# Tuning a minibinder against a periplasmic heavy metal sensor

The starting design was a 73-residue minibinder that laid its third strand alongside a valine-rich strand near the end of its target, a periplasmic heavy metal sensor from Flavobacteriaceae. All structures and binding effects here were computed, not measured.

Target: MKYIFWIAIALCSFQAMGQDPYLQNSTQESEYISEEITKQYRGKMGMPVDQTTRFMNKIEEFVLRKQKIDAMDVPVSEKLDLLQQLSDQETAEMANILTRRQLRKYRRLKKKIQPVQVVVGEVED

Starting design: GKLYKAVLYRPSDDSDDNYAYLHVFDEDVDDVSIESDNPVAELRFKRKKVKNMSDEEIVAKAERYTGLSLILQ

Structure prediction before any mutation:
Amino acid sequence: MKYIFWIAIALCSFQAMGQDPYLQNSTQESEYISEEITKQYRGKMGMPVDQTTRFMNKIEEFVLRKQKIDAMDVPVSEKLDLLQQLSDQETAEMANILTRRQLRKYRRLKKKIQPVQVVVGEVED
Amino acid sequence: GKLYKAVLYRPSDDSDDNYAYLHVFDEDVDDVSIESDNPVAELRFKRKKVKNMSDEEIVAKAERYTGLSLILQ
Repeated sequence: MKYIFWIAIALCSFQAMGQDPYLQNSTQESEYISEEITKQYRGKMGMPVDQTTRFMNKIEEFVLRKQKIDAMDVPVSEKLDLLQQLSDQETAEMANILTRRQLRKYRRLKKKIQPVQVVVGEVED
Repeated sequence: GKLYKAVLYRPSDDSDDNYAYLHVFDEDVDDVSIESDNPVAELRFKRKKVKNMSDEEIVAKAERYTGLSLILQ
């Protein structure tokens, strides 16, 4: 399921960073995540190779920024606000990469491919 | 502030599940259930810690923990 996949990728990223004393995995991990996200968009937006590369690089920039927000020690309410702002900024920057028609598809698809969600877990006392 | 919908699932007495779950949705999402896609947040509580809490007490704890204003469905 696409939505669980997005959450599962984020969780794997967190664990990989915590286990590896050689931290190159964080760069490889964000590249992998951005490739997987881009695959979900590519077939539906009709992007040629050079545009796909620019799109994927922009996705990776925002994956890294999302990871920093997810790691912040702040209330869920603040994380949701920051993640929504980040999502809006990604859309604004995609306007420089995508055509008007592609951007409309991106905005619709994004609700399913990159939903705004906070990873929360067990509530502790 | 903004209001969110909360759906609470508590395991039945004969279940071996060790958690209760609270899923949070935007206020404008209709007919939400624990199986509904794309909650904005998913919380879990150890069963033994919430065993003697009312649903309203669990929601209040979730509100304090998240900073969200929640309406139990």

Residues are the binder's unless marked as the target's. Val40 and Arg44 made backbone hydrogen bonds along target Val118 to Val123, while Leu43, Phe45 and Tyr65 gathered around target Val123. Lys46, Lys49 and Lys61 met the target's acidic tail at Glu122 and Asp125. Thr66 and Leu68 rested on a target helix bearing Val76, Ser77 and Leu80. Each trial modified the working design, meaning the best so far.

## The paired strands

Trial 1 made Glu42Arg+Lys49Phe+Lys61Asn. Glu42 had grazed target Val120 and Gly121, and both lysines had formed salt bridges with target Asp125. The predicted effect was to weaken binding greatly. No reliable pose emerged, perhaps because both charge pairs were removed.

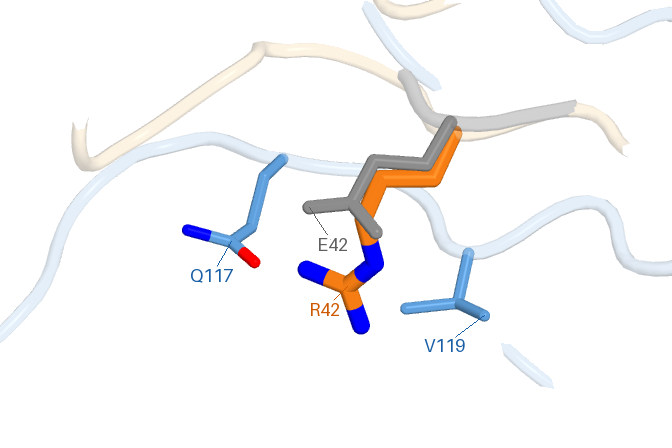
Glu42Arg is shown near target Gln117 and Val119, with the old side chain gray, the new one orange and target residues blue. The close-ups each come from a single predicted structure, whose polar contacts are dashed; the discussion ignores those that don't recur across predictions.

Trial 2 made Asn18Pro+Ala41Ser. Loop residue Asn18 had no lasting contact, while Ala41 had brushed target Val76, Val118 and Val120. Affinity was estimated to be higher than the start's, making this the working design. Ser41 hydrogen-bonded to the backbone of target Val118, plausibly securing the strands, though Pro18 may have helped by stiffening its loop.

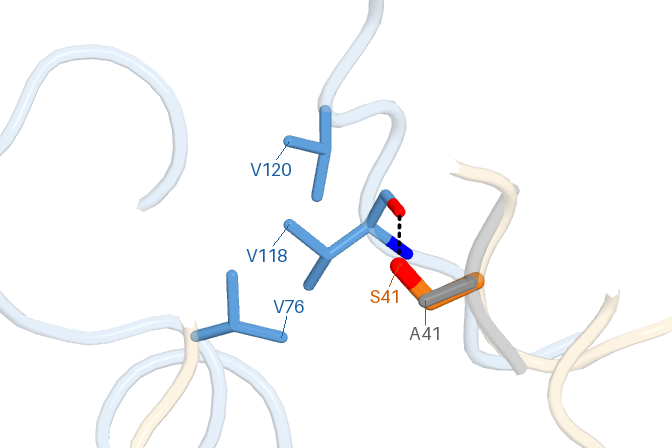
Ala41Ser is shown with target Val76, Val118 and Val120.

Trial 3 made Glu42Ile+Arg44Phe+Gly67Lys. Glu42 and Arg44 had bonded to the backbone of target Gly121, and Gly67 had skimmed target Ser77. The swaps were predicted to roughly preserve affinity, so the working design stayed. Ile42 paired with target Val118 and Val120, Phe44 reached target Tyr3 and Ile7, and Lys67 met target Pro75. Losses elsewhere, including Tyr19's hold on target Glu122, may have offset these gains.

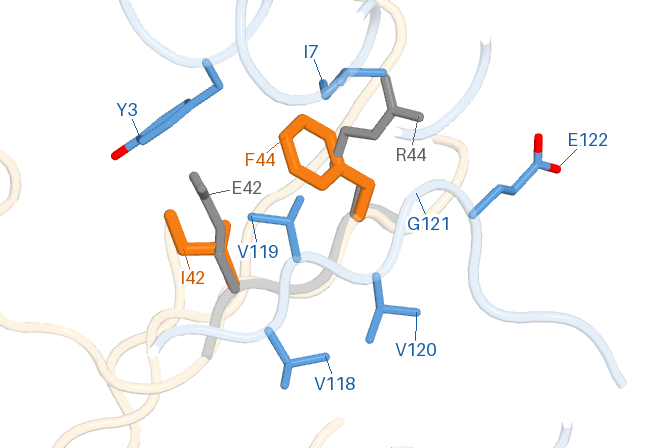
Arg44Phe and Glu42Ile are shown with target Tyr3, Ile7 and Val118 to Glu122, the old binder overlaid on the new pose.

Trial 4 made Pro39Asn+Glu42Tyr+Lys49Arg, at residues that had engaged target Gln117, Gly121 and Asp125, respectively. In modelled binding, the variant underperformed the working design. Asn39 and Arg49 kept their partners and Tyr42 lay against target Val119, so the contacts left the decline unexplained.

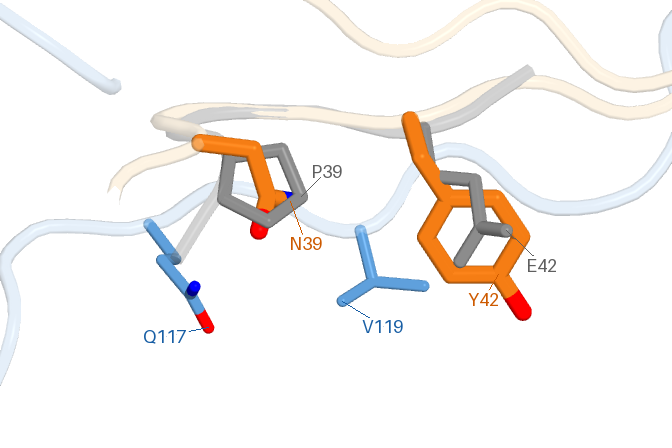
Glu42Tyr and Pro39Asn appear beside target Gln117 and Val119.

Trial 5 made Val29Ala+Arg44Phe. Loop residue Val29 had no stable target partner, whereas Arg44 had leaned on target Gly121 and Glu122. Predicted binding deteriorated sharply. Phe44 kept the backbone bonds but left target Glu122, suggesting that a positive side chain better suited this acidic neighborhood. Ala29 might also have loosened the fold.

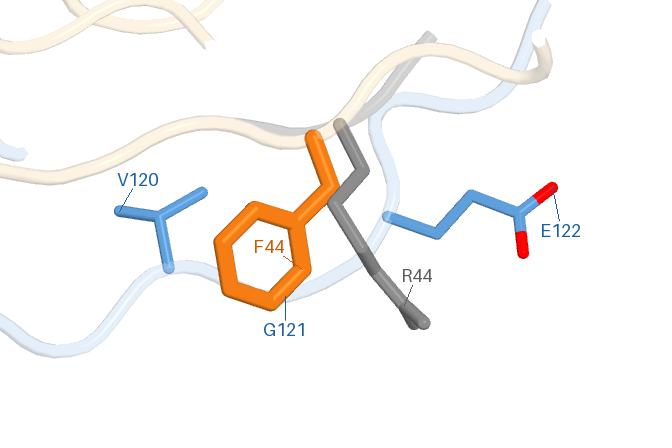
Arg44Phe appears beside target Val120, Gly121 and Glu122.

## The target helix and neighboring strand

Trial 6 made Tyr19Lys+Val40Ile+Thr66Phe. Tyr19 had hydrogen-bonded to target Glu122, Val40 had touched target Leu80, and Thr66 had made backbone bonds with target Val76 and Ser77. The combination was computed to be highly unfavorable. The binder could not be placed reliably, possibly because larger side chains crowded the helix.

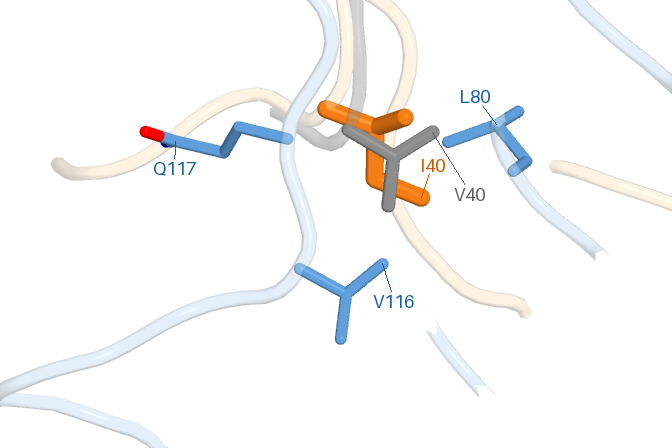
Val40Ile is shown with target Leu80, Val116 and Gln117.

Trial 7 made Glu42Asp+Phe45Gly+Thr66Gly, where the old residues had contacted target Gly121, Val123 and Val76, respectively. What this did to predicted binding was weaken it severely. No dependable pose remained. Glycine removes packing surface and frees the backbone, which may have unsettled both strand and helix in the binder.

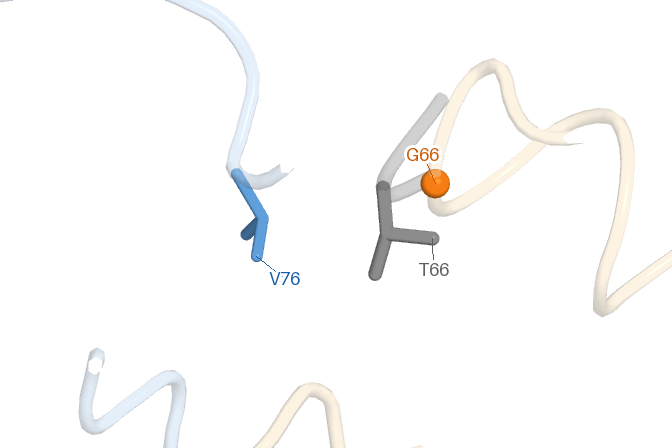
Thr66Gly is shown near target Val76, the variant overlaid on the earlier pose.

Trial 8 made Glu42Lys+Arg44His+Leu68Trp. Glu42 and Arg44 had paired with the target backbone, and Leu68 had covered target Val76, Ser77 and Leu80. Affinity was estimated to be far below the working design's. The pose was uncertain, leaving tryptophan's bulk and arginine's removal as possible causes.

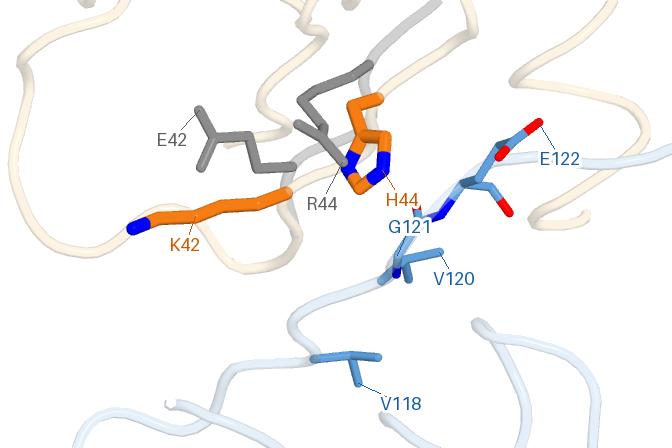
Arg44His and Glu42Lys appear with target Val118 and Val120 to Glu122.

Trial 9 made Glu35Tyr+Glu42Ile+Gly67Lys. Loop residue Glu35 had no persistent contact, Glu42 had bonded to target Gly121, and Gly67 had grazed target Ser77. Compared with the working design, the swaps were predicted to enhance affinity, and all were carried forward. Ile42 paired with target Val118 and Val120 and packed against target Val119, Lys67 met target Pro75, and Tyr35 found no steady partner. Branched, nonpolar isoleucine favors strands and probably suited these valines. Trial 3 shared two of these swaps, suggesting that Phe44 had cancelled their benefit or that Tyr35 helped indirectly here.

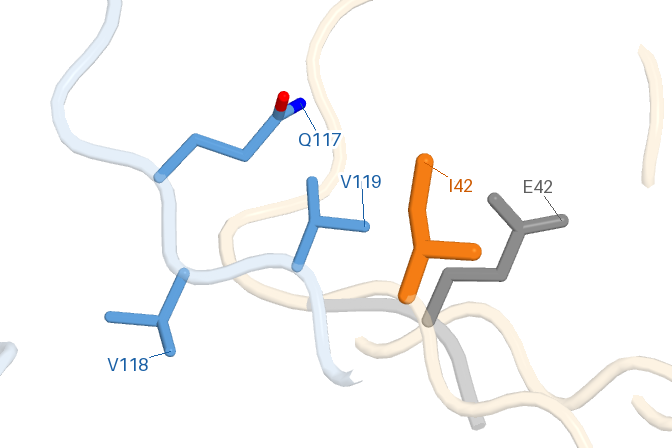
Glu42Ile is shown with target Gln117, Val118 and Val119.

## The acidic tail and nearby valines

Trial 10 made Ile42Arg+Lys49Ser. Ile42 had lined target Val118 to Val120, and Lys49 had paired with target Asp125. Modelled binding fell far short of the working design's. Arg42 only skimmed the strand and Ser49 lost the salt bridge, so either swap could have been responsible.

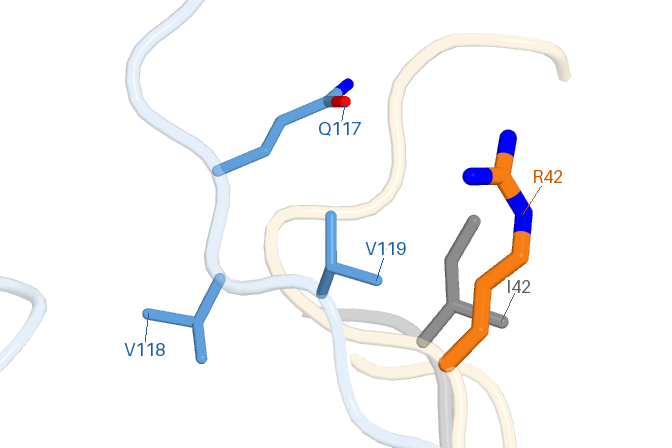
Ile42Arg appears beside target Gln117, Val118 and Val119.

Trial 11 made Lys49Leu+Lys61Leu+Tyr65Leu in the binder's helices. The lysines had bridged to target Asp125, and Tyr65 had covered target Val120 and Val123. Predicted binding deteriorated. The binder adopted a different pose in which none of these leucines held a contact, plausibly because leucine could replace neither charge nor ring.

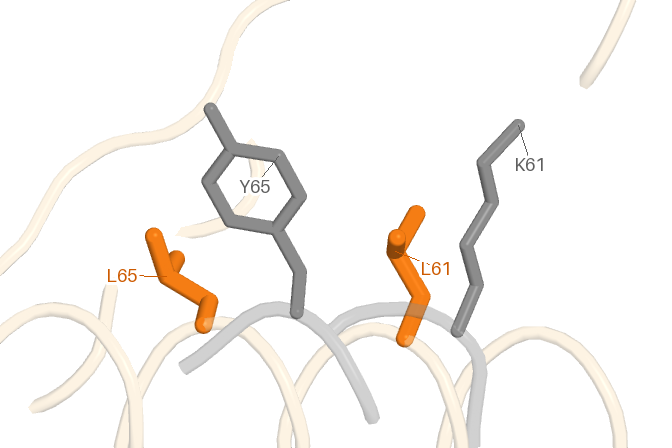
Tyr65Leu and Lys61Leu are shown with the old binder overlaid on the new pose and no target residue near enough to draw.

Trial 12 made Val40His+Lys46Ala+Lys67Glu, at residues that had rested on target Leu80, Glu122 and Pro75, respectively. The prediction was strongly unfavorable, with no trustworthy pose. A polar ring beside leucine and less positive charge near the target's acidic groups were both plausible causes.

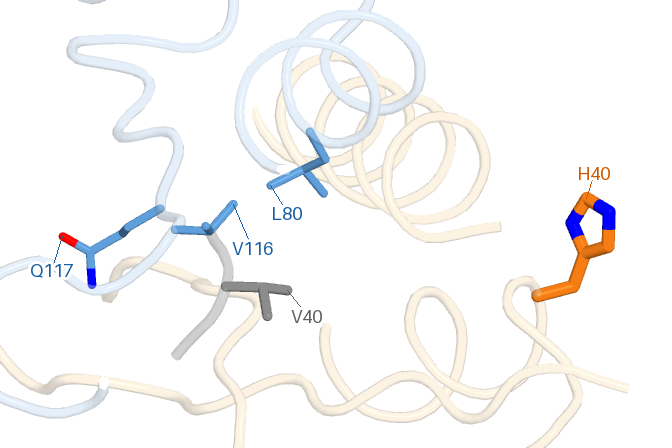
Val40His is shown with target Leu80, Val116 and Gln117, the variant overlaid on the earlier pose.

Trial 13 made Ser41Val+Ile42Arg+Tyr65Ala. Ser41 had bonded to target Val118, Ile42 had touched target Val119, and Tyr65 had covered target Val120 and Val123. The computed effect was to weaken binding. Arg42 gained a hydrogen bond to target Gln117, but Val41 and Ala65 made only glancing contacts, and the shifted pose broke Thr66's backbone bonds. These losses probably outweighed the gain.

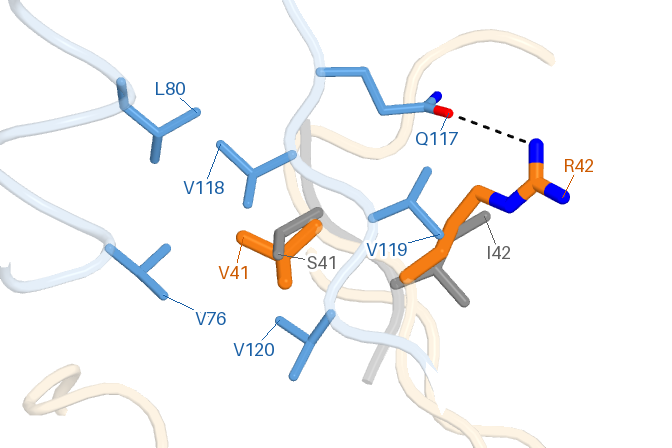
Ile42Arg and Ser41Val appear with target Val76, Leu80 and Gln117 to Val120.

Trial 14 made Ile42Val+Lys46Glu+Lys61Arg. Ile42 had paired with the target strand, while the lysines had met target Glu122 and Asp125. Estimated affinity was much lower than the working design's. Arg61 kept its salt bridge, but Val42 lost the strand pairing and Glu46 sat close to target Glu122, where like charges likely repelled.

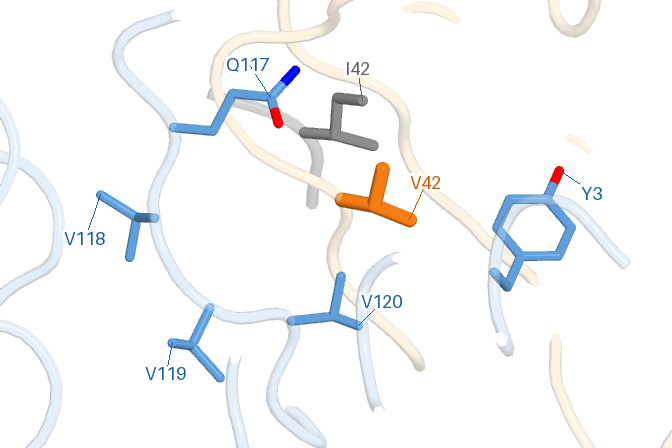
Ile42Val is shown with target Tyr3 and Gln117 to Val120.

Trial 15 made Arg44Trp+Tyr65Lys. Both old residues had engaged target Val120 and Val123, Arg44 through its backbone and Tyr65 through packing. The pair was predicted to reduce affinity greatly. No convincing pose formed, perhaps because tryptophan fitted poorly or lysine brought charge against the valines.

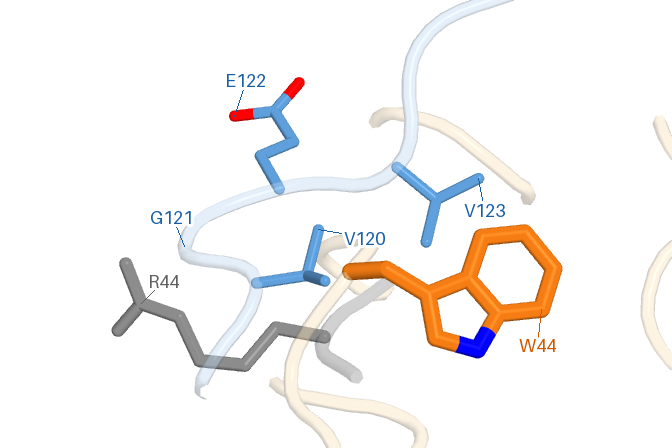
Arg44Trp is shown with target Val120 to Val123, the variant overlaid on the earlier pose.

## The nonpolar surface between helix and strand

Trial 16 made Val40Thr+Leu68Phe, replacing two residues that had pressed on target Leu80. The variant underperformed the working design in predicted binding. Both kept that contact, but Ser41 lost its bond to target Val118, and Thr66 its bond to target Val76. Added polarity or bulk may have disturbed the fit.

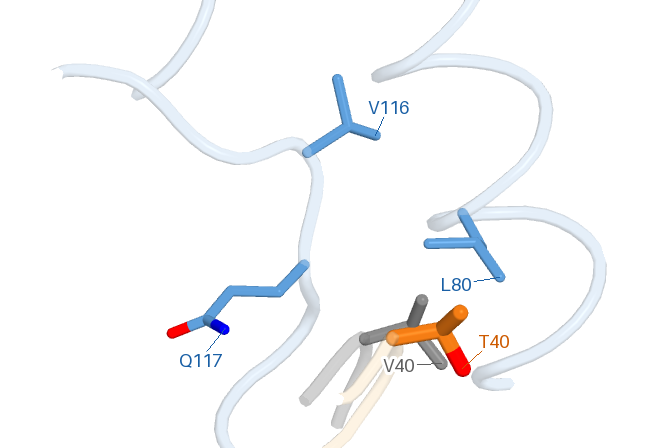
Val40Thr appears beside target Leu80, Val116 and Gln117.

Trial 17 made Ser41Val+Arg44Val+Lys61His. Ser41 and Arg44 had hydrogen-bonded to the target backbone, and Lys61 had bridged to target Asp125. Computed binding deteriorated steeply. The strand slid, pairing Val44 with target Val118 and Val120 and pulling Val40 off target Leu80. The original polar residues may have helped set the alignment along the target's repetitive valines.

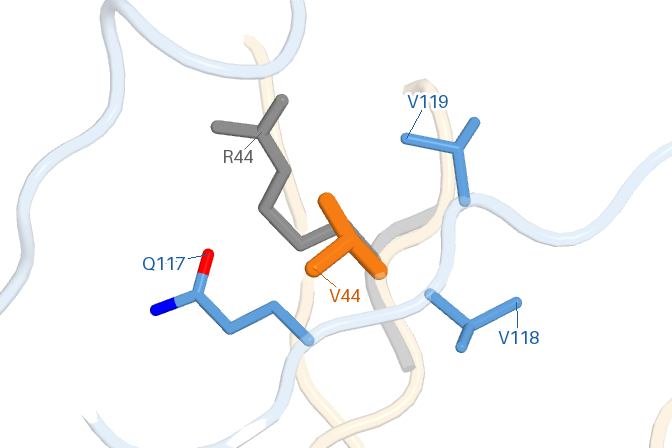
Arg44Val is shown with target Gln117 to Val119, the old binder overlaid on the new pose.

Trial 18 made Tyr21Glu+Tyr65His+Leu68Ala. Tyr21, on the second strand, had no lasting contact; Tyr65 had covered target Val120 and Val123, and Leu68 target Ser77 and Leu80. The prediction was favorable, and the swaps were kept. His65 still touched target Val120, Ala68 only brushed target Val76, and Lys67 gained a salt bridge with target Asp73, although Thr66 released target Ser77. Smaller side chains may have let the binder resettle, but no swap was tested alone.

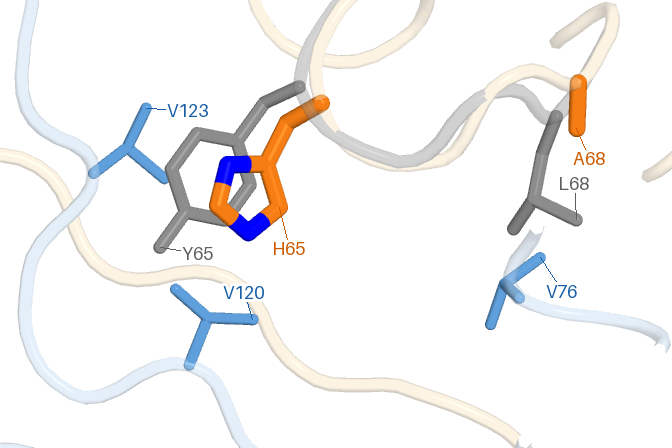
Tyr65His and Leu68Ala are shown with target Val76, Val120 and Val123, the old binder overlaid on the new pose.

## The whole interface

The best design came from trial 18 and was predicted to bind far better than the start, with a confidently modelled interface. It carried Asn18Pro+Tyr21Glu+Glu35Tyr+Ala41Ser+Glu42Ile+Tyr65His+Gly67Lys+Leu68Ala.

Final design: GKLYKAVLYRPSDDSDDPYAELHVFDEDVDDVSIYSDNPVSILRFKRKKVKNMSDEEIVAKAERHTKASLILQ

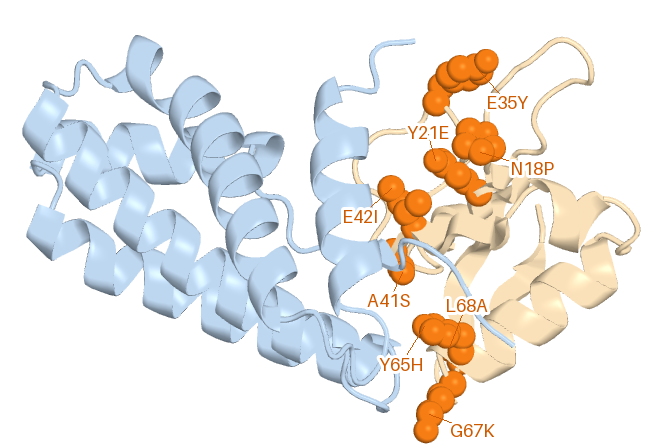
The final complex is shown with the target pale blue, the binder pale orange and side chains changed from the start as orange spheres.

The predictions favored a binder strand paired with target Val118 to Val123, with nonpolar Val40, Ile42, Leu43 and Phe45, a small hydrogen-bonding serine at 41, and arginine at 44. Around it they favored a ring at 65, threonine at 66 against target Val76, and lysine at 67 near target Asp73, while alanine sufficed at 68. Lysines at 46, 49 and 61 stayed in every improved design, although their salt bridges to the tail were absent from the final model.

The predictions disfavored variants that stripped those lysines, put an acid beside target Glu122, placed positive charge at 42, introduced glycine at 45 and 66, or brought bulky aromatics against the target helix. Because swaps came in groups, each single-position preference remained an inference.